Nanobody variants against a bacterial S23 ribosomal protein

The target is the bacterial S23 ribosomal protein: MMNKEPAKSFTDLLVWQKAHQFVLLAYRFSGNFPSAEIYGLTSQLRRAAVSIPANISEGFKRKGLADKVRLLNIAQGSLEECRYYLILAQDLGYGDSTTLMLHLEDTSKLLESYTKAIQQKLNS

The starting nanobody, numbered sequentially along its chain, is: DVQLVESGGGLVQPGGSLRLSCAASGFTFSSRYEGWFRQAPGKEREFIGGIFPDGSIPYYAVSVKGRFTISRDNSKNTLYLQMNSLRPEDTAVYYCAALHRQGVSIRSGFDYWGQGTLVTVSS

Backbone model:
């Protein structure tokens, strides 16, 4: 196993990279929402999306594993908010959220794997 | 047999461009996060960027962002690195690598590596 080093920054984490990518795509997707939504659904989706990698980043430097898991659980909650907002945006006819939903699902899988890895260290 | 084979390295003048290719075989290329690393003489191996299986929005290290472009063609099992505005400090052996499907970090999860291709930037 050639590269068996701990992560040096949150940017080393695949979950962070994917979450950041989701944020960029969410901003582009919501940029096409009606202008009446600037302080409504546009703002809510962007806030929830940004919260995912933000909580991963904050948790990265926390010394306690329980504290890391708590922040990752908050990121999981923000991810589910995004899921709802994408369903809502499509049902309102603001855009086809299918591709963005696939990115969200990939982020969800990476977040679950990372959280499980930290939780296993906490419970050992 | 898993293989990753880099090509396209060589000697180039400062300000020039090169395109590196990485041909993959022996594993499911389309399911893997793929990355480019480089190692200059006397230095540690540096992650320069990576790309998810779907090819969307690649991630780049600050040292190369804006000058290098990573792309992939899953139908040809090939990863690419377009290097523009090359500088002498870009001189290194360049490696492609594939991340283990369960890998969580670019520092511990790459399990398949190419042998490298030398890029020399000198006038």
């Amino acid at each position: 196993m050639m590269n068996k080093e701990p992560a040096k920054s949150f940017t080393d984490l695949l979950v962070w990279q994917k979450a950041h990518q989701f944020v960029l795509l969410a901003y582009r997707f919501s940029g096409n929402f009606p202008s009446a939504e600037i302080y409504g659904l546009t703002s809510q989706l962007r806030r929830a999306a940004v919260s995912i990698p933000a909580n991963i980043s904050e948790g990265f430097k926390r010394k306690g594993l329980a504290d890391k898991v708590r922040l990752l659980n908050i990121a999981q909650g923000s991810l589910e908010e995004c899921r709802y907002y994408l369903i809502l945006a499509q049902d309102l006819g603001y855009g086809d959220s299918t591709t963005l939903m696939l990115h969200l699902e990939d982020t969800s899988k990476l977040l679950e794997s990372y959280t499980k890895a930290i939780q296993q260290k906490l419970n050992s | 047999d898993v293989q990753l084979v880099e090509s396209g390295g060589g000697l180039v003048q400062p300000g020039g461009s090169l395109r590196l290719s990485c041909a993959a075989s022996g594993f499911t290329f389309s399911s893997r996060y793929e990355g480019w690393f480089r190692q200059a003489p006397g230095k540690e191996r540096e992650f320069i960027g990576g790309i998810f299986p779907d090819g969307s929005i690649p991630y780049y290290a600050v040292s190369v962002k804006g000058r290098f472009t990573i792309s992939r063609d899953n139908s040809k099992n090939t990863l690419y690195l377009q290097m523009n505005s090359l500088r002498p400090e870009d001189t290194a052996v360049y490696y492609c690598a594939a991340l283990h499907r369960q890998g969580v970090s670019i520092r511990s999860g790459f399990d398949y590596w190419g042998q490298g291709t030398l890029v020399t930037v000198s006038s």

All the structures and binding effects described here are predicted by computation, and none has been measured.

The first design carries F110S, in the nanobody's CDR3, and is predicted to bind far more weakly than the starting sequence, our initial reference. Phe110 has no persistent contact with the target, yet the serine variant cannot be placed with confidence. Lost contacts do not explain this, though the ring may support the conformation of CDR3.

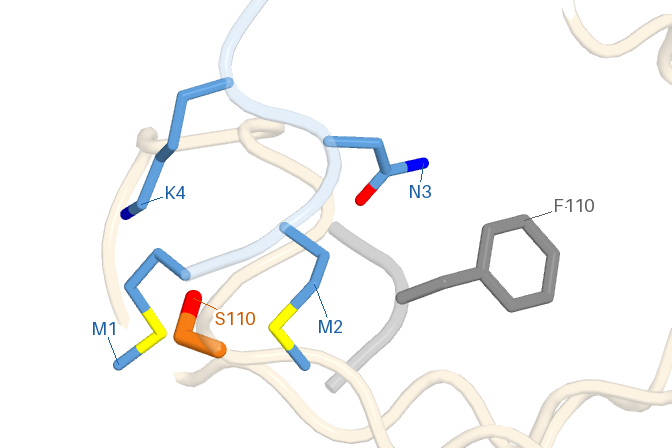
F110S laid onto the reference pose, with the old side chain gray, the new one orange, and target Met1, Met2, Asn3 and Lys4 blue. The close-ups each come from a single predicted structure, whose polar contacts are dashed; only those that persist from model to model count as bonds in the text.

The next design combines E34M, D54H, H100N and Q102Y, and predicted binding is improved. In CDR2, Asp54 forms a salt bridge with target Lys18 but also lies near the like charge of target Asp106. Histidine gives up both the attraction and the repulsion, and only grazes target His103. Position 34 in CDR1 and positions 100 and 102 in CDR3 make no lasting target contact before or after, so the source of the gain is unclear. All four mutations pass into the new reference.

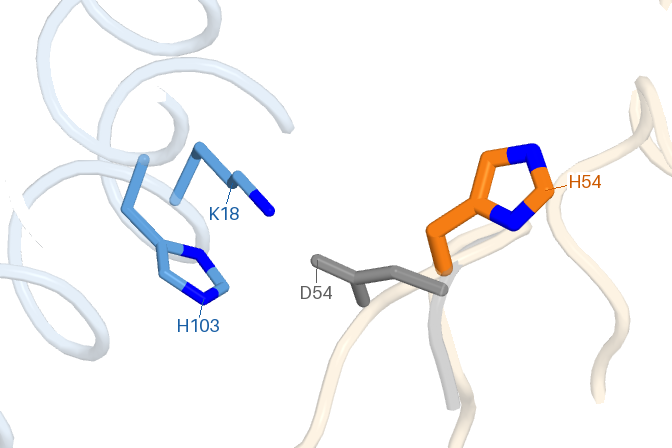
D54H with target Lys18 and His103.

On this background, I57N greatly reduces predicted binding. Ile57, in CDR2, hydrogen bonds through its backbone to target Gln21 and rests against target Leu24, Leu25 and Arg28. With asparagine, no reliable binding mode emerges. An amide is costly to strip of water and probably makes a poor partner for the leucines on this helix.

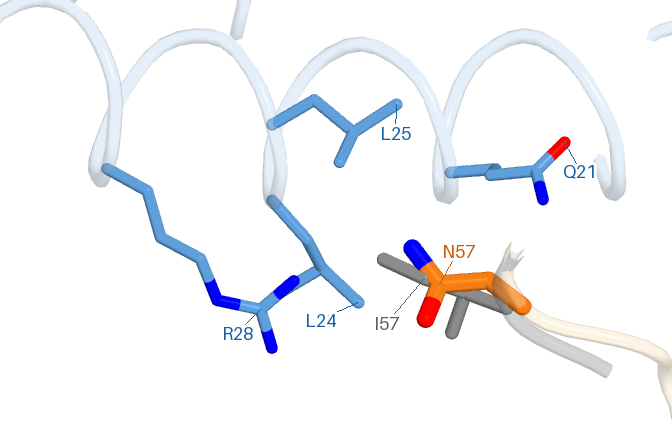
I57N with target Gln21, Leu24, Leu25 and Arg28.

Y33N, in CDR1, is predicted to destabilize the complex severely. Tyr33 lays its ring against target Leu14 and hydrogen bonds to target Gln17. Asparagine can also form hydrogen bonds, but is presumably too short and too polar to fill both roles, and the variant's position on the target is uncertain.

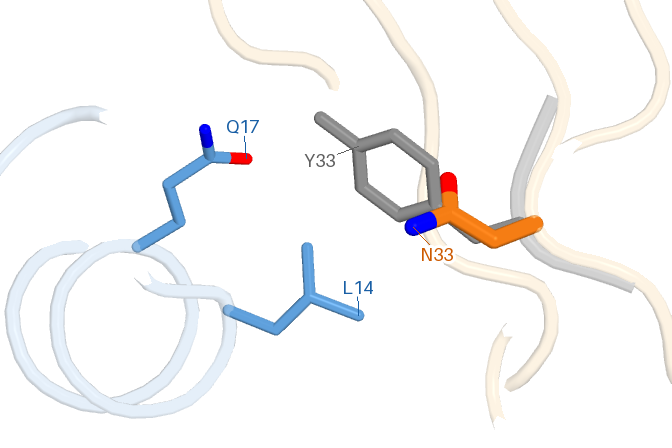
Y33N laid onto the reference pose, with target Leu14 and Gln17.

A design with G55V, S56D, I57V and Y59M, all in CDR2, is predicted to bind more weakly. Val55, like the glycine before it, only brushes the target. Asp56 does more than serine, forming a salt bridge with target Lys18 and a hydrogen bond to target His103, and the nanobody's Arg107 gains a salt bridge with target Glu5. However, Val57 keeps only the backbone bond to target Gln21, losing Leu24, Leu25 and Arg28. Met59 touches target Gln17 and Gln21, where tyrosine covers Thr11, Trp16 and Gln17. Lost packing may outweigh the new polar contacts, and the reference stands.

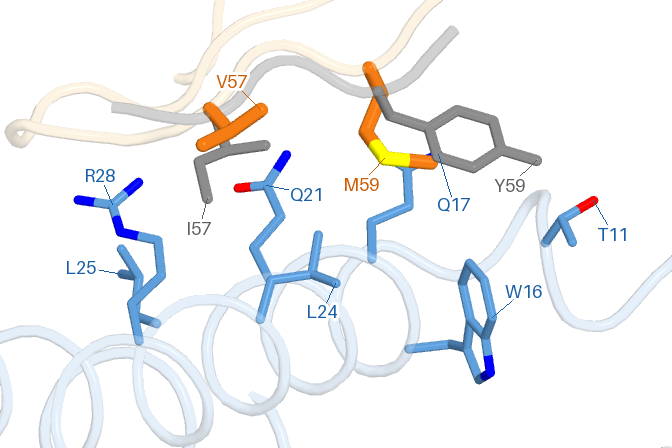
Y59M and I57V with target Thr11, Trp16, Gln17, Gln21, Leu24, Leu25 and Arg28.

Pairing Y59L with R107Y sharply reduces predicted binding. In the reference, Arg107 of CDR3 lies along Glu5, Pro6 and Lys8 in the target's N-terminal loop and forms a salt bridge with target Asp12. Tyrosine cannot supply that charge, while leucine at 59 removes the ring beside target Trp16. The variant has no dependable placement, and either mutation could be responsible.

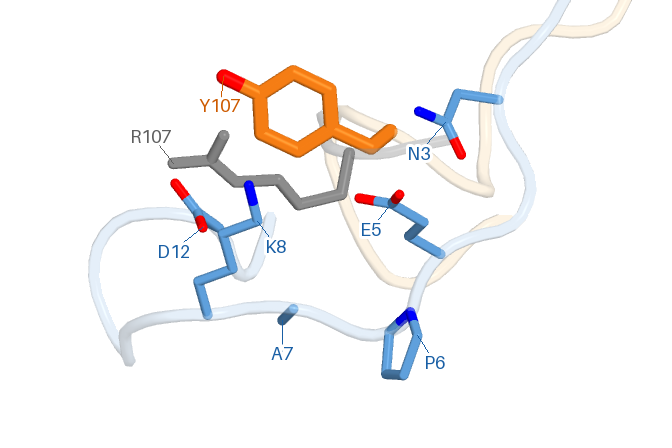
R107Y with target Asn3, Glu5, Pro6, Ala7, Lys8 and Asp12.

With S56V and Y59H, the nanobody is predicted to bind more tightly. Val56 skims target Gln21 and His103 much as serine does. His59 stays against target Gln17 but gives up the tyrosine's contacts with Thr11 and Trp16, which therefore seem dispensable. Farther away, the nanobody's Arg107 gains a salt bridge with target Glu5. That may help, although the same bridge appears in the less favorable design with four CDR2 mutations. Neither mutation can be credited alone, and both join the reference.

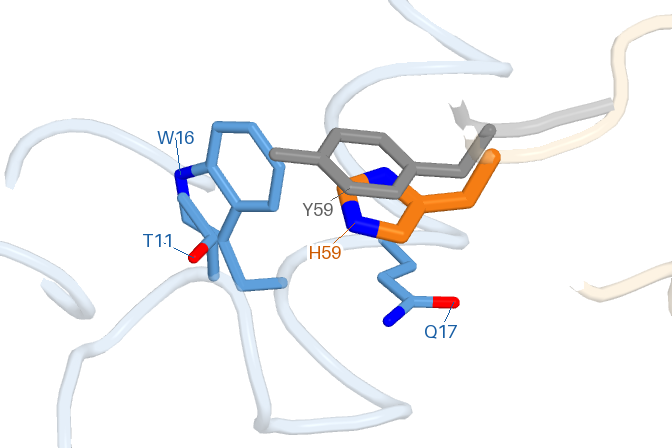
Y59H with target Thr11, Trp16 and Gln17.

Y33F comes next, and predicted binding is greatly reduced. Phenylalanine retains the ring that meets target Leu14 but lacks the hydroxyl for bonding to target Gln17, and the complex can no longer be modelled confidently. So large a response to one oxygen atom suggests that this hydrogen bond helps position the nanobody.

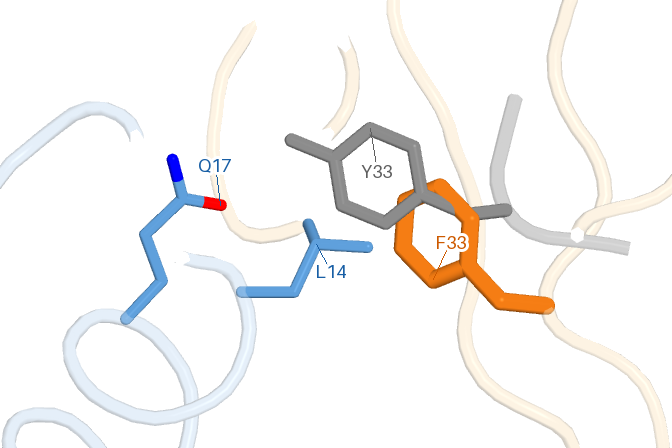
Y33F with target Leu14 and Gln17.

Together, F52I, G55S, V104I and I106V are predicted to destabilize the complex strongly. In CDR2, Phe52 sits among target Leu14, Gln17, Lys18 and Leu110, whereas isoleucine reaches only Lys18. Position 55 trades a glancing contact with target Gln21 for one with Lys18. In CDR3, Ile104 and Val106 preserve the main-chain hydrogen bonds to target Leu14 and Asp12, respectively, along with the packing against target Tyr114 and Asp12. The missing ring at 52 is the likeliest cause, though this design does not isolate it.

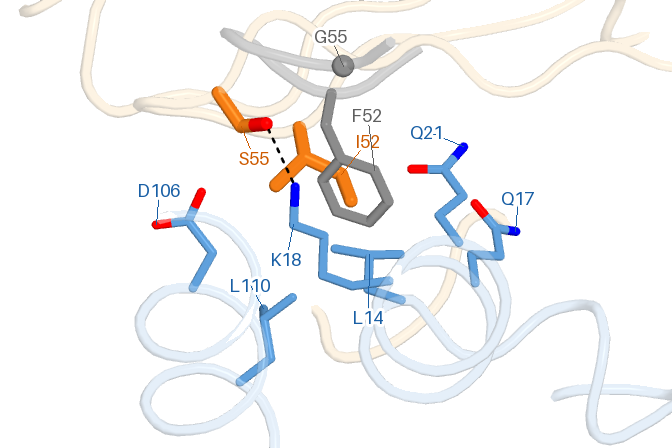
F52I and G55S with target Leu14, Gln17, Lys18, Gln21, Asp106 and Leu110.

The combination of H59N, I106R, R107K and G109D is predicted to bind far more weakly. In the reference, His59 meets target Gln17, Ile106 and Arg107 pair their backbones with target Asp12 and Glu5, and Gly109 lightly touches target Lys4. Lysine at 107 keeps the charge but lacks the broad guanidinium group that bridges both acidic residues, and the new charges at 106 and 109 may disturb the loop. Without a trustworthy model of the complex, these remain guesses.

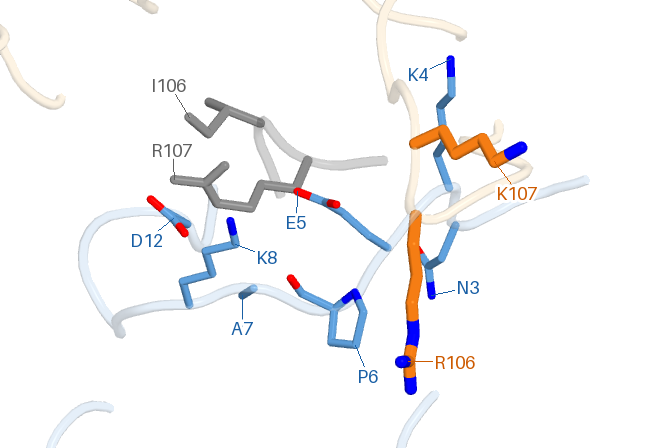
R107K and I106R laid onto the reference pose, with target Asn3 through Lys8 and Asp12.

Another design brings N100H, Y102M, I106L and R107G into CDR3, and predicted binding falls steeply. Positions 100 and 102 have no consistent target contact in the reference, so suspicion rests on the other two. Glycine at 107 removes the side chain that engages target Glu5 and Asp12 and makes the backbone more flexible, while leucine at 106 shifts the branching beside Asp12. How this variant would sit on the target is unresolved.

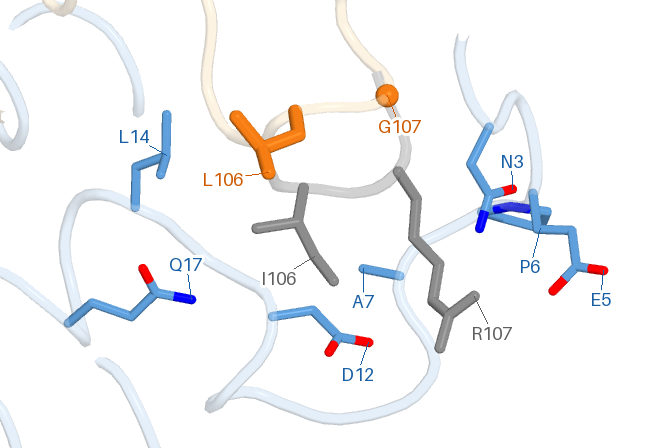
R107G and I106L with target Asn3, Glu5, Pro6, Ala7, Asp12, Leu14 and Gln17.

H54D, a return to the starting residue, is predicted to stabilize the complex and becomes part of the reference. Asp54 exchanges the histidine's marginal contact with target His103 for the salt bridge with target Lys18, which apparently outweighs having target Asp106 nearby. The neighboring Val56 also gains a backbone hydrogen bond to target Gln21 and settles against His103. This suggests that the earlier four-mutation gain came from among E34M, H100N and Q102Y, although the background has since changed.

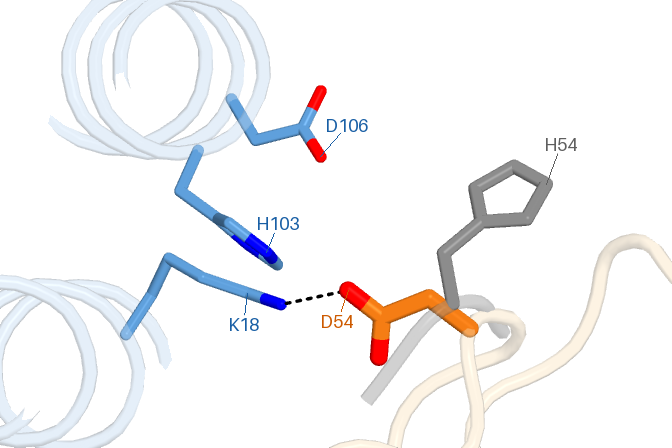
H54D with target Lys18, His103 and Asp106.

With L99V and F110Y in CDR3, predicted binding is much reduced. Leu99 presses against target Leu14, which the shorter valine scarcely reaches, and Tyr110 loses the phenylalanine's faint contact with target Met1. The changes spread along the nanobody: Ser105 leaves target Asp12 and Leu13, and Arg107 loses its main-chain bond to target Glu5. New contacts from Asp54 to target His103 and from Ile106 to Leu14 evidently do not compensate. Either mutation may have shifted CDR3.

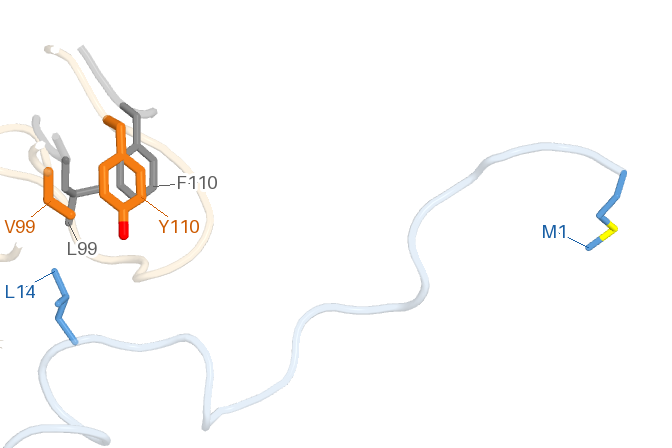
L99V and F110Y with target Met1 and Leu14.

Y33F, now made in the reference containing Asp54, is again predicted to bind far more weakly. This time the complex can be inspected: Phe33 still lies against target Leu14, and the hydrogen bond to target Gln17 is gone. That strengthens the inference that the hydroxyl itself matters.

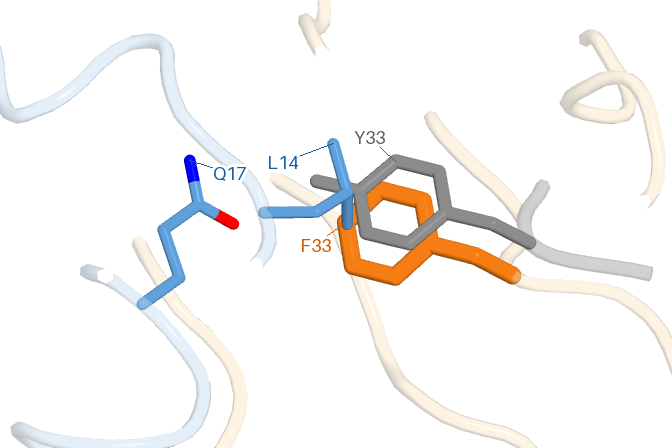
Y33F beside target Leu14 and Gln17.

The single mutation I106Y is predicted to destabilize the complex considerably. Like isoleucine, Tyr106 contacts target Asp12 and pairs with its backbone, and it even adds a hydrogen bond to that residue. The contacts do not account for the result, a reminder that an extra hydrogen bond need not be a net gain.

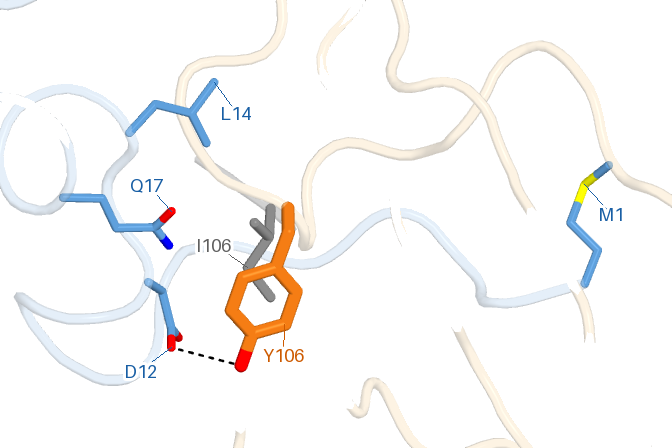
I106Y with target Met1, Asp12, Leu14 and Gln17.

For the design with H59Y, R101G, I106V and R107V, predicted binding is greatly reduced. Tyr59 recovers contact with target Thr11 and Trp16 and hydrogen bonds to Thr11. Position 101 makes no sustained contact either way, and Val106 keeps the interactions with target Asp12. Val107, however, touches only Asp12, having lost the salt bridges, the backbone bond to target Glu5 and all packing from Glu5 to Lys8. The nanobody's Ser105 also comes away from target Asp12 and Leu13. Release of the target's N-terminal loop is the most plausible explanation, although the other mutations may contribute.

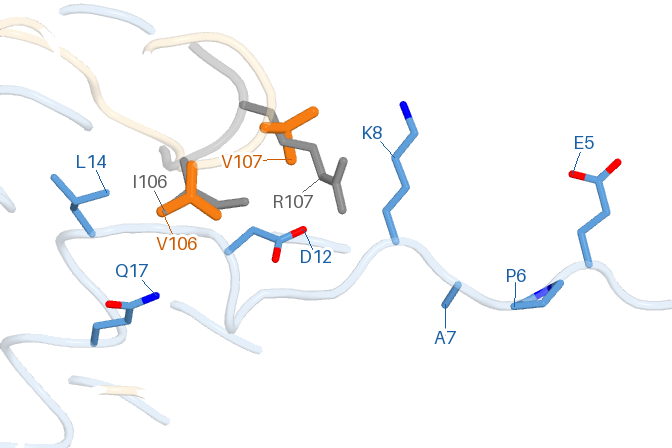
R107V and I106V with target Glu5 through Lys8, Asp12, Leu14 and Gln17.

The I106P design is predicted to bind much more weakly. Ile106 makes a main-chain hydrogen bond with target Asp12, whereas the proline variant finds no well-defined position. Proline has no amide hydrogen and restricts backbone geometry, and either property could break this pairing.

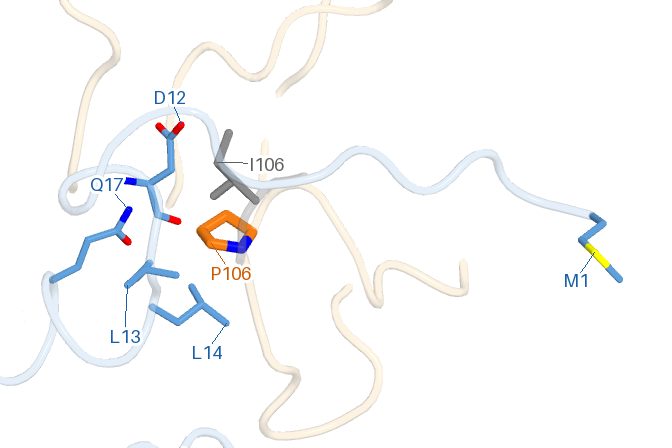
I106P with target Met1, Asp12, Leu13, Leu14 and Gln17.

F52L produces a large reduction in predicted binding. In the reference, Phe52 contacts target Leu14, Gln17, Lys18, Gln21 and Leu110. Leucine keeps only Gln17 and Lys18, and the nanobody's Val56 loses its backbone bond to Gln21. As with isoleucine earlier, both target leucines are out of reach, which suggests that this site needs the breadth of a ring as well as hydrophobicity.

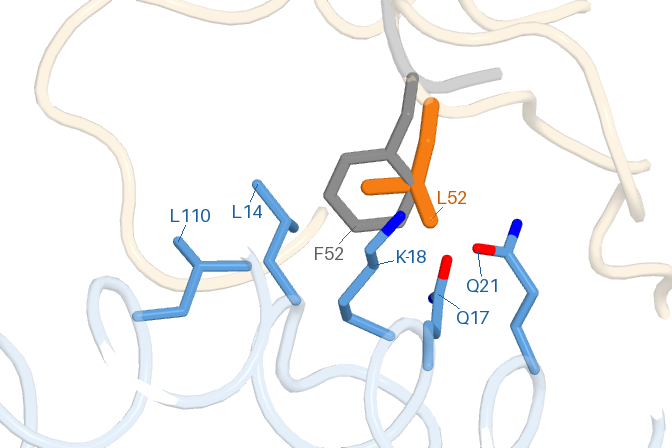
F52L with target Leu14, Gln17, Lys18, Gln21 and Leu110.

The best design of the series is the reference obtained with H54D. It differs from the start by E34M, S56V, Y59H, H100N and Q102Y, has a confidently modelled interface, and is predicted to bind far more tightly than the starting nanobody.

Its sequence is: DVQLVESGGGLVQPGGSLRLSCAASGFTFSSRYMGWFRQAPGKEREFIGGIFPDGVIPHYAVSVKGRFTISRDNSKNTLYLQMNSLRPEDTAVYYCAALNRYGVSIRSGFDYWGQGTLVTVSS

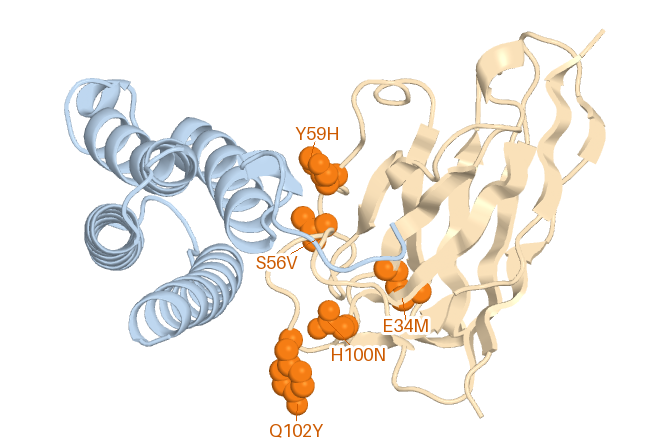
The whole final complex, with the target pale blue, the nanobody pale orange, and side chains that differ from the start as orange spheres.

The predictions favor a binder that holds both the target's helical face, from Leu14 to Leu25, and the N-terminal stretch leading into it. On the helical face, they favor tyrosine at nanobody position 33, with its ring on target Leu14 and its hydroxyl bonded to Gln17, and phenylalanine at 52 to span target Leu14 and Leu110. Aspartate at 54 suits target Lys18, and a hydrophobic isoleucine at 57 suits target Leu24 and Leu25. The nanobody's Val56 and His59 are favored as a pair, and the support for its Leu99 likewise comes only from a combined design.

Along the N-terminal stretch, the predictions favor a CDR3 whose backbone at 104, 106 and 107 pairs with target Leu14, Asp12 and Glu5. Isoleucine is preferred at 106. Arginine at 107 reaches both acidic residues, and every design replacing it fares much worse, though always with other mutations present. The nanobody's Phe110 is worth keeping despite its minimal contact.

The changes to avoid, by these predictions, are removing the hydroxyl at 33, putting an aliphatic residue at 52, introducing a small polar residue at 57 or 110, and placing proline or tyrosine at 106. New hydrogen bonds or salt bridges do not appear to make up for losing the packing and backbone pairing already in place.